# Designing a minibinder against a CheW domain

The target was a putative type IV pili signal transducer (CheW domain) from Pseudomonadota.

Target sequence: MASRGFVELLRIADMARSRKSGSRGGQKFDWQGIVFEIGGQRLVAPMGQVAEVLSMPEYTSVPLVKPWMLGIANIRGRLLPLTDLSRFLQVPSRLSQMSQCKVMVIDHNNVFSGLLVDQVLGIEQFTQDQYRPEAMEPNSPFAPYNHGKFFKDEQDWYVFMPSLLTQDLQYTDAAI

Starting binder sequence: MELEKMSLEELRELEREVIRKTQKYFKKFLRQGGRLSPGEMKEFERLLKLYKKIKKEIKEKEQ

All structures and binding effects described here are model predictions, with no experimental measurement behind them.

## The second helix and target L79

The first candidate, M41→Y, showed a predicted loss in affinity against the starting design. M41, in the binder's second helix, had rested on target L79. Tyrosine kept that contact and added a hydrogen bond to the L79 backbone, but binder F26 lost touch with target A174 and A175 while gaining I72. The rigid ring may have disturbed the fit elsewhere by more than its hydrogen bond repaid. The starting design remained the current lead.

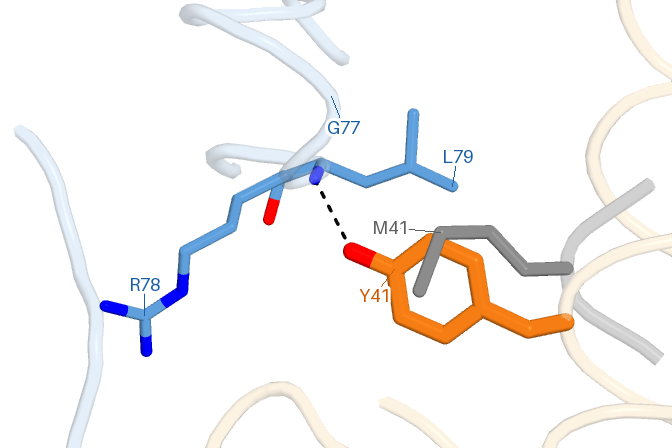
M41→Y beside target G77, R78 and L79, with the old side chain gray, the new one orange and target residues blue. Only one of the repeated predictions is pictured each time, with dashes for its possible hydrogen bonds; the description keeps to bonds found in a majority of the models.

## Around the target's P63–L64 loop

The predicted effect of I19→Y + Q23→K + L48→Q on binding was a large reduction. In the binder's first helix, I19 had covered target P63 and L64, and Q23 had hydrogen-bonded to their backbone. In the second, L48 had nestled against target T60, V62 and I72. The candidate could not be placed reliably on the target, so the loss could not be traced to any one replacement.

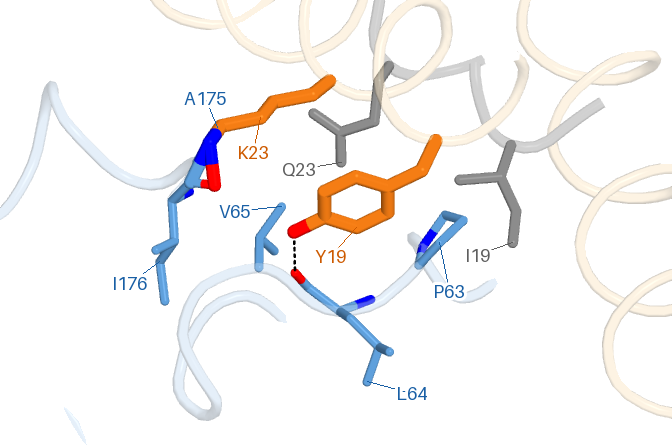
Q23→K and I19→Y near target P63, L64, V65, A175 and I176.

Given I19→S + F26→M + L48→W, the binder was expected to fall far short of the current lead. F26 had spread its ring across a hydrophobic patch formed by target V62, V65, M69, A174 and A175. No dependable binding arrangement emerged. Losing that ring, making position 19 small and polar, or crowding position 48 could each have contributed.

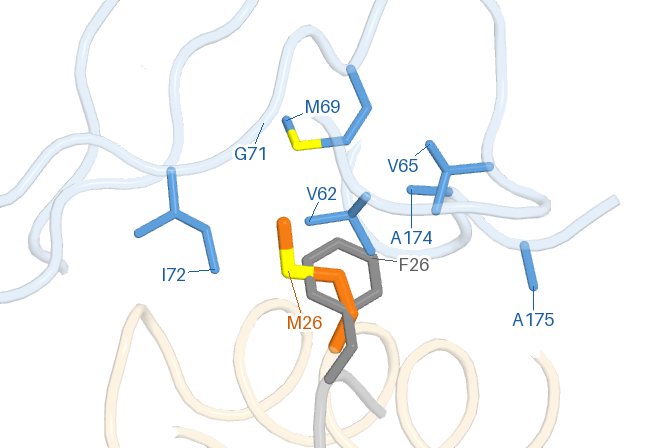
F26→M among target V62, V65, M69, G71, I72, A174 and A175.

Q23→K alone brought a large predicted loss in affinity and left the binder's placement uncertain. Glutamine's amide can both donate and accept hydrogen bonds, whereas lysine is longer, charged and only a donor. In this sequence, lysine apparently could not take over the hold on the backbone of target P63 and L64. That replacement might have been enough to explain the second candidate's result too.

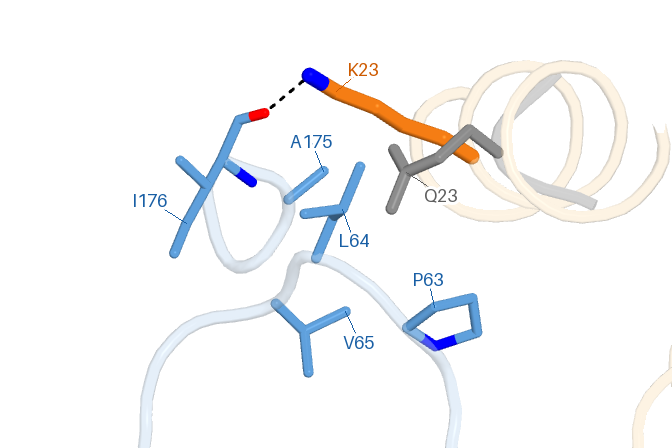
Q23→K beside target P63, L64, V65, A175 and I176.

The modelled effect of I19→A + L30→K + Y51→H was an improvement in binding. Despite being smaller, binder A19 still touched target P63 and L64, and H51 still met P63. Position 30 switched from target A174 to P81, against which lysine's hydrocarbon stem could lie. Binder F26 gained target I72, although some contacts vanished, including the backbone hydrogen bond between binder G33 and target F112.

Smaller side chains may have let the helices settle more comfortably around target P63, but no replacement was tested separately. All three were carried forward in the current lead.

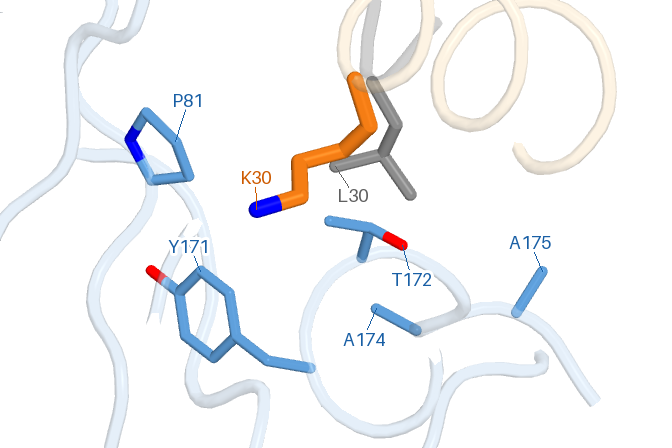
L30→K near target P81, Y171, T172, A174 and A175.

## Along the first helix

With R16→Q, the binder was expected to roughly equal the current lead. Neither side chain made lasting contact with the target, which probably explains why the charge mattered little. The bond between binder G33 and target F112 reappeared without a clear benefit, and the replacement was not kept.

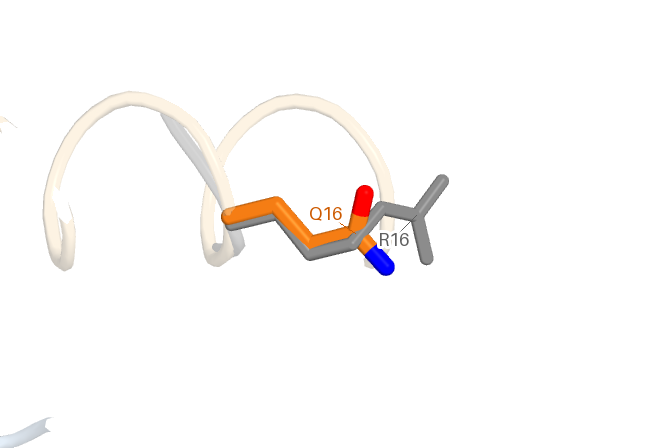
R16→Q on the binder, with no target residue close enough to draw.

R20→Q + Q23→I + F26→Q + L48→D produced a large predicted drop in affinity. Binder R20 had only grazed target L64, but Q23 had bonded to the backbone of target L64 and I176, F26 had covered the hydrophobic patch, and L48 had touched target V62. This combination removed hydrogen bonding at one site and put polar groups at two greasy ones. Either could have hurt, and the model found no convincing way to dock it.

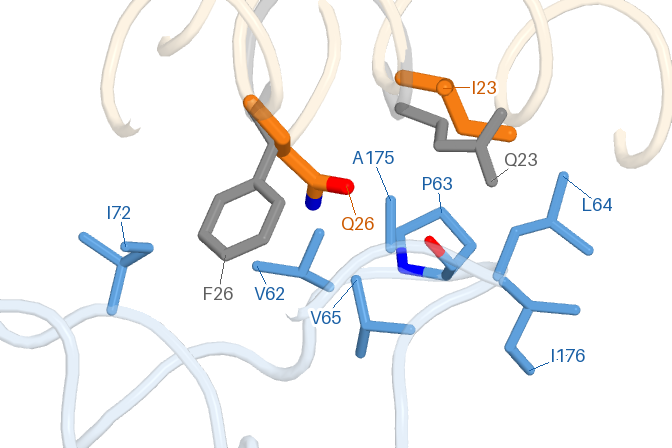
F26→Q and Q23→I, overlaid on the earlier design's pose, near target V62, P63, L64, V65, I72, A175 and I176.

The computed effect of Q23→M was a reduction in binding. Methionine preserved the packing against target L64 and A175 but lost glutamine's hydrogen bonds to the L64 and I176 backbone. As the only replacement, it gave good evidence that filling the space was insufficient and that a polar tip was useful here.

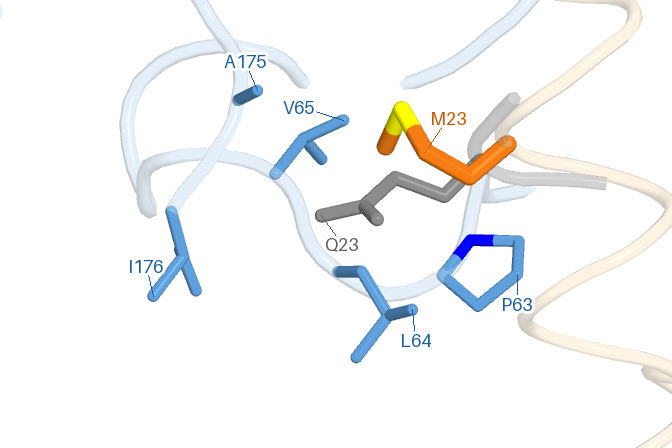
Q23→M beside target P63, L64, V65, A175 and I176.

Given A19→G + Q23→L + E40→D + K42→R, the candidate was expected to bind less well than the current lead. Like methionine, L23 lay against target L64 and A175 without the hydrogen bonds. G19 only brushed target P63 and L64, and glycine also tends to destabilize helices. Binder positions 40 and 42 had no regular target contact before or after, making the first two replacements the likelier causes.

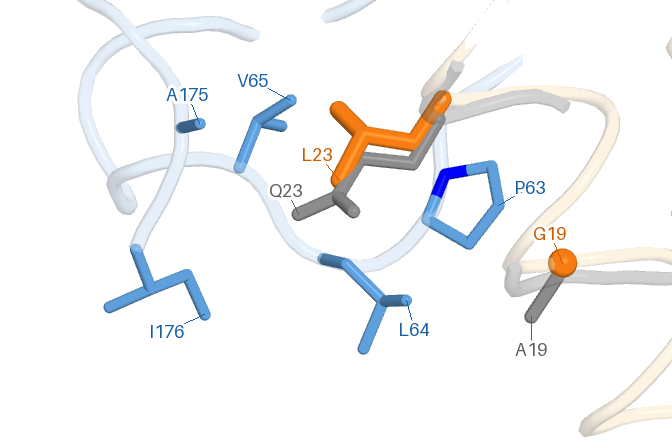
Q23→L and A19→G near target P63, L64, V65, A175 and I176.

## Where both helices meet the target

Q23→M + M41→S + E45→N + L48→F showed a large predicted loss in affinity and had no trustworthy bound structure. Binder M41 and E45 had both touched target L79, and L48 had touched V62. Since Q23→M alone had cost less, the second-helix replacements probably added to the damage, perhaps by withdrawing from L79 or forcing a ring against V62.

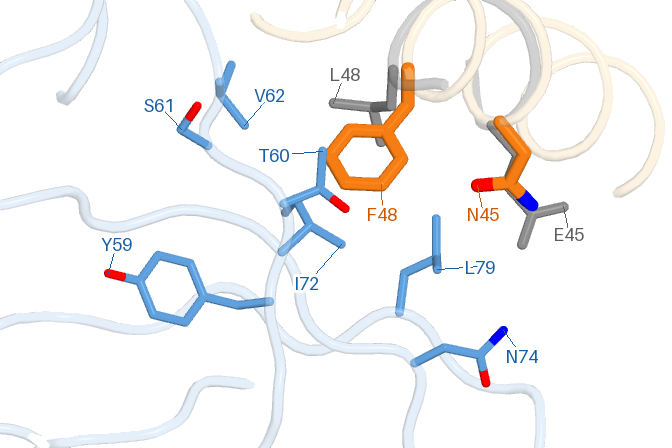
L48→F and E45→N, overlaid on the earlier design's pose, near target Y59, T60, S61, V62, I72, N74 and L79.

The predicted effect of A19→K was a large reduction in binding. Lysine kept contact with target P63 but lost L64. New contacts farther along the helix, including a hydrogen bond from binder K30 to the backbone of target Y171, did not compensate. A long, charged side chain seemed poorly suited to a nonpolar spot that had accommodated both isoleucine and alanine.

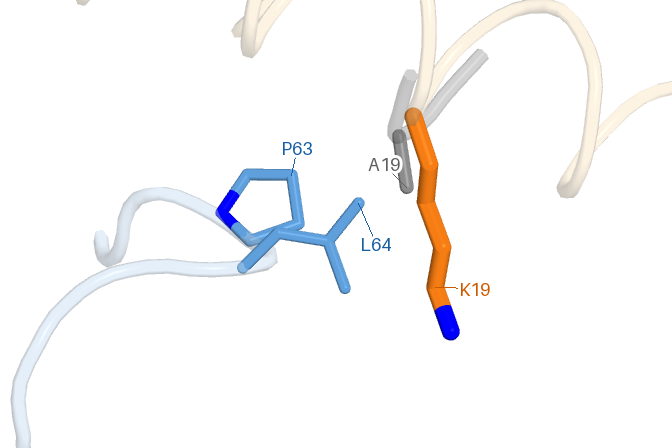
A19→K beside target P63 and L64.

With K52→T, binding was expected to stay about level with the current lead. Both side chains merely skimmed target T60, suggesting that this position on the edge of the second helix contributed little. K52 stayed.

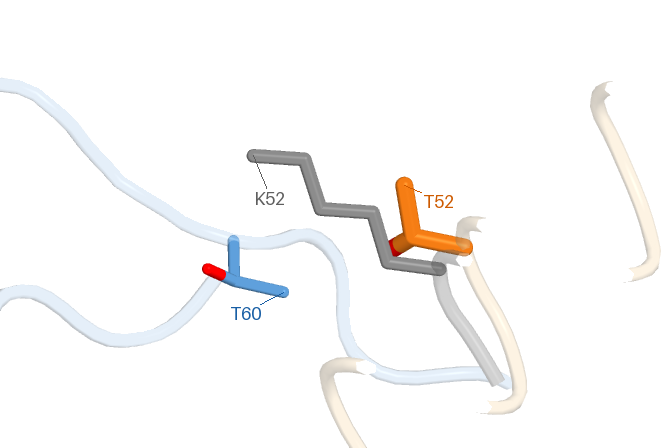
K52→T beside target T60.

## The binder's turn and the target's strands

F29→L gave a predicted gain in affinity. Near the end of the first helix, F29 had touched target L79 and P81. Leucine kept both and also reached I72. Nearby, binder F26 gained target P81, K30 hydrogen-bonded to the backbone of target T172, and the G33 backbone bonded to target R78, while binder E45 left target L79.

The smaller, still hydrophobic side chain probably let the helix end and adjoining loop seat better. This gain belonged to a single replacement, which joined the current lead.

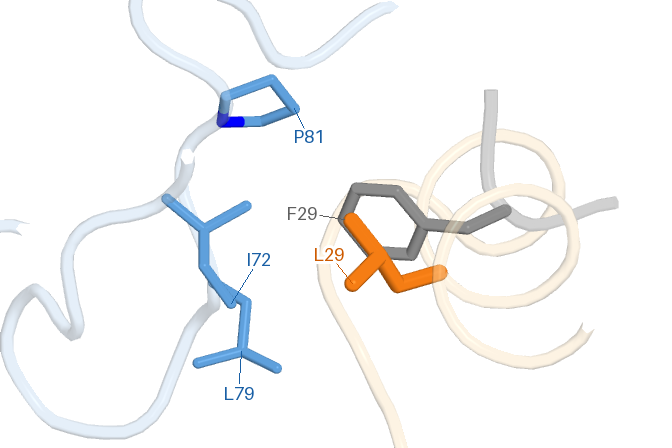
F29→L against target I72, L79 and P81.

The modelled effect of K30→Q + R35→Y + L48→E was a large reduction in binding, despite some attractive local chemistry. Binder Q30 traded the bond to target T172 for hydrogen bonds with F112, S113 and Y171. Y35 stayed against target R78 while removing the close approach of two positive charges.

However, E48 lost target V62, and the whole binder shifted. Binder F26 left target V62 and V65, and Q23 lost its bond to the target L64 backbone. A carboxylate beside the hydrophobic patch was a plausible cause, though it was not isolated.

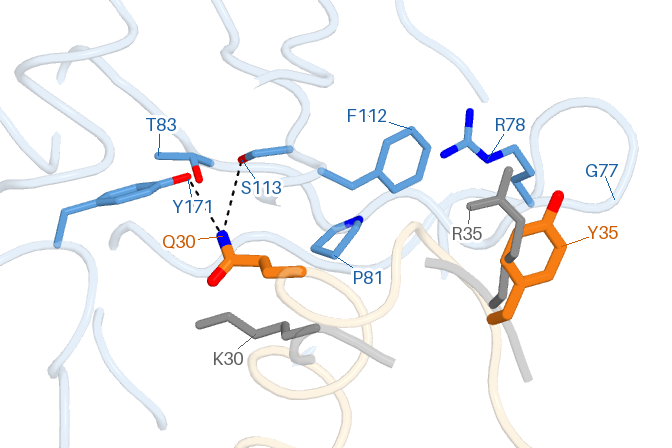
K30→Q and R35→Y near target G77, R78, P81, T83, F112, S113 and Y171.

## The edges of the helical face

Given K49→D, the candidate was expected to match the current lead closely. Neither residue engaged the target consistently, so reversing the charge apparently mattered little. Binder L36 lost its contact with target L79 at no clear cost, and the replacement was not retained.

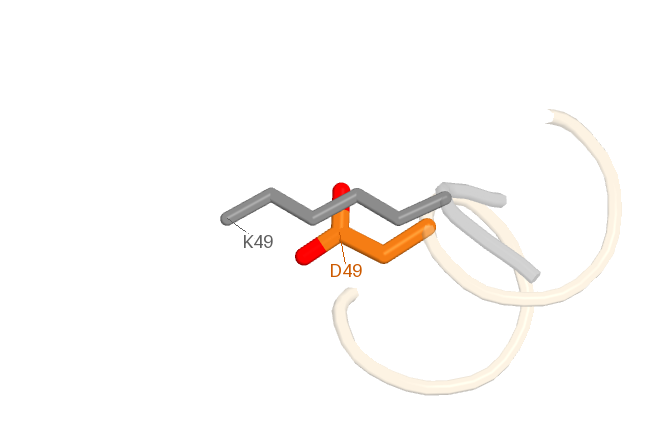
K49→D on the binder, with no target residue close enough to draw.

E13→A + T22→A + Q23→K + E45→M yielded a predicted gain in affinity and became the current lead. Binder position 13 stayed clear of the target, A22 kept threonine's contact with target P63, and M45 lightly touched target T60 and I72. K23 lay along target L64 and hydrogen-bonded to the backbone of I176, where Q23 had bonded to L64. Binder K27 gained target A175 and L48 gained I72, while L29 lost P81.

Q23→K alone had been very unfavorable in the starting design. Smaller neighbors at binder positions 19 and 22 may now have allowed lysine to reach a suitable partner, but the contacts did not establish this, and the gain could only be credited to the combination.

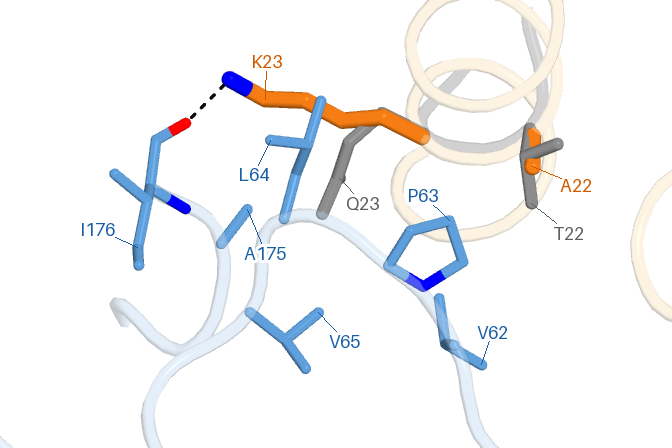
Q23→K and T22→A near target V62, P63, L64, V65, A175 and I176.

## What this target wants from a binder

That last candidate was the best overall, with a confidently modelled interface and far stronger predicted binding than the start. It carried E13→A + I19→A + T22→A + Q23→K + F29→L + L30→K + E45→M + Y51→H.

Final binder sequence: MELEKMSLEELRALEREVARKAKKYFKKLKRQGGRLSPGEMKEFMRLLKLHKKIKKEIKEKEQ

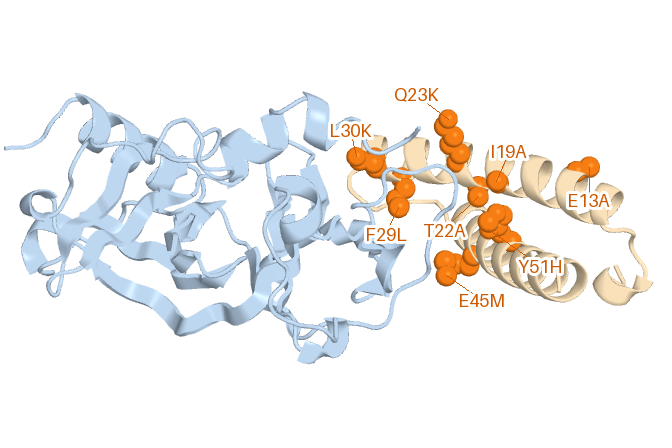
The final complex, with the target pale blue, the binder pale orange and side chains that differ from the start as orange spheres.

The predictions favored a hydrophobic center, with binder F26 spanning target V62, V65, M69, I72, P81 and A174, and L48 against target T60, V62 and I72. Every candidate that replaced either fared much worse, though always with other replacements present. Binder L29, M41 and F44 covered target L79, with leucine preferred to phenylalanine at 29 and methionine to tyrosine at 41.

Around target P63, the predictions favored compact residues: alanine at binder positions 19 and 22, alongside H51, although each arrived as part of a group. Position 23 did best with a polar tip that could reach the target's backbone, either glutamine or, depending on the surrounding sequence, lysine. Binder K30 and the backbone of the turn supplied further hydrogen bonds, while positions 16, 49 and 52 tolerated the replacements tried.

The predictions argued against lysine at binder position 19, a purely hydrophobic residue at 23 and, less directly, polar or bulkier replacements for L48. New hydrogen bonds at the rim did not rescue a candidate whose hydrophobic center had slipped.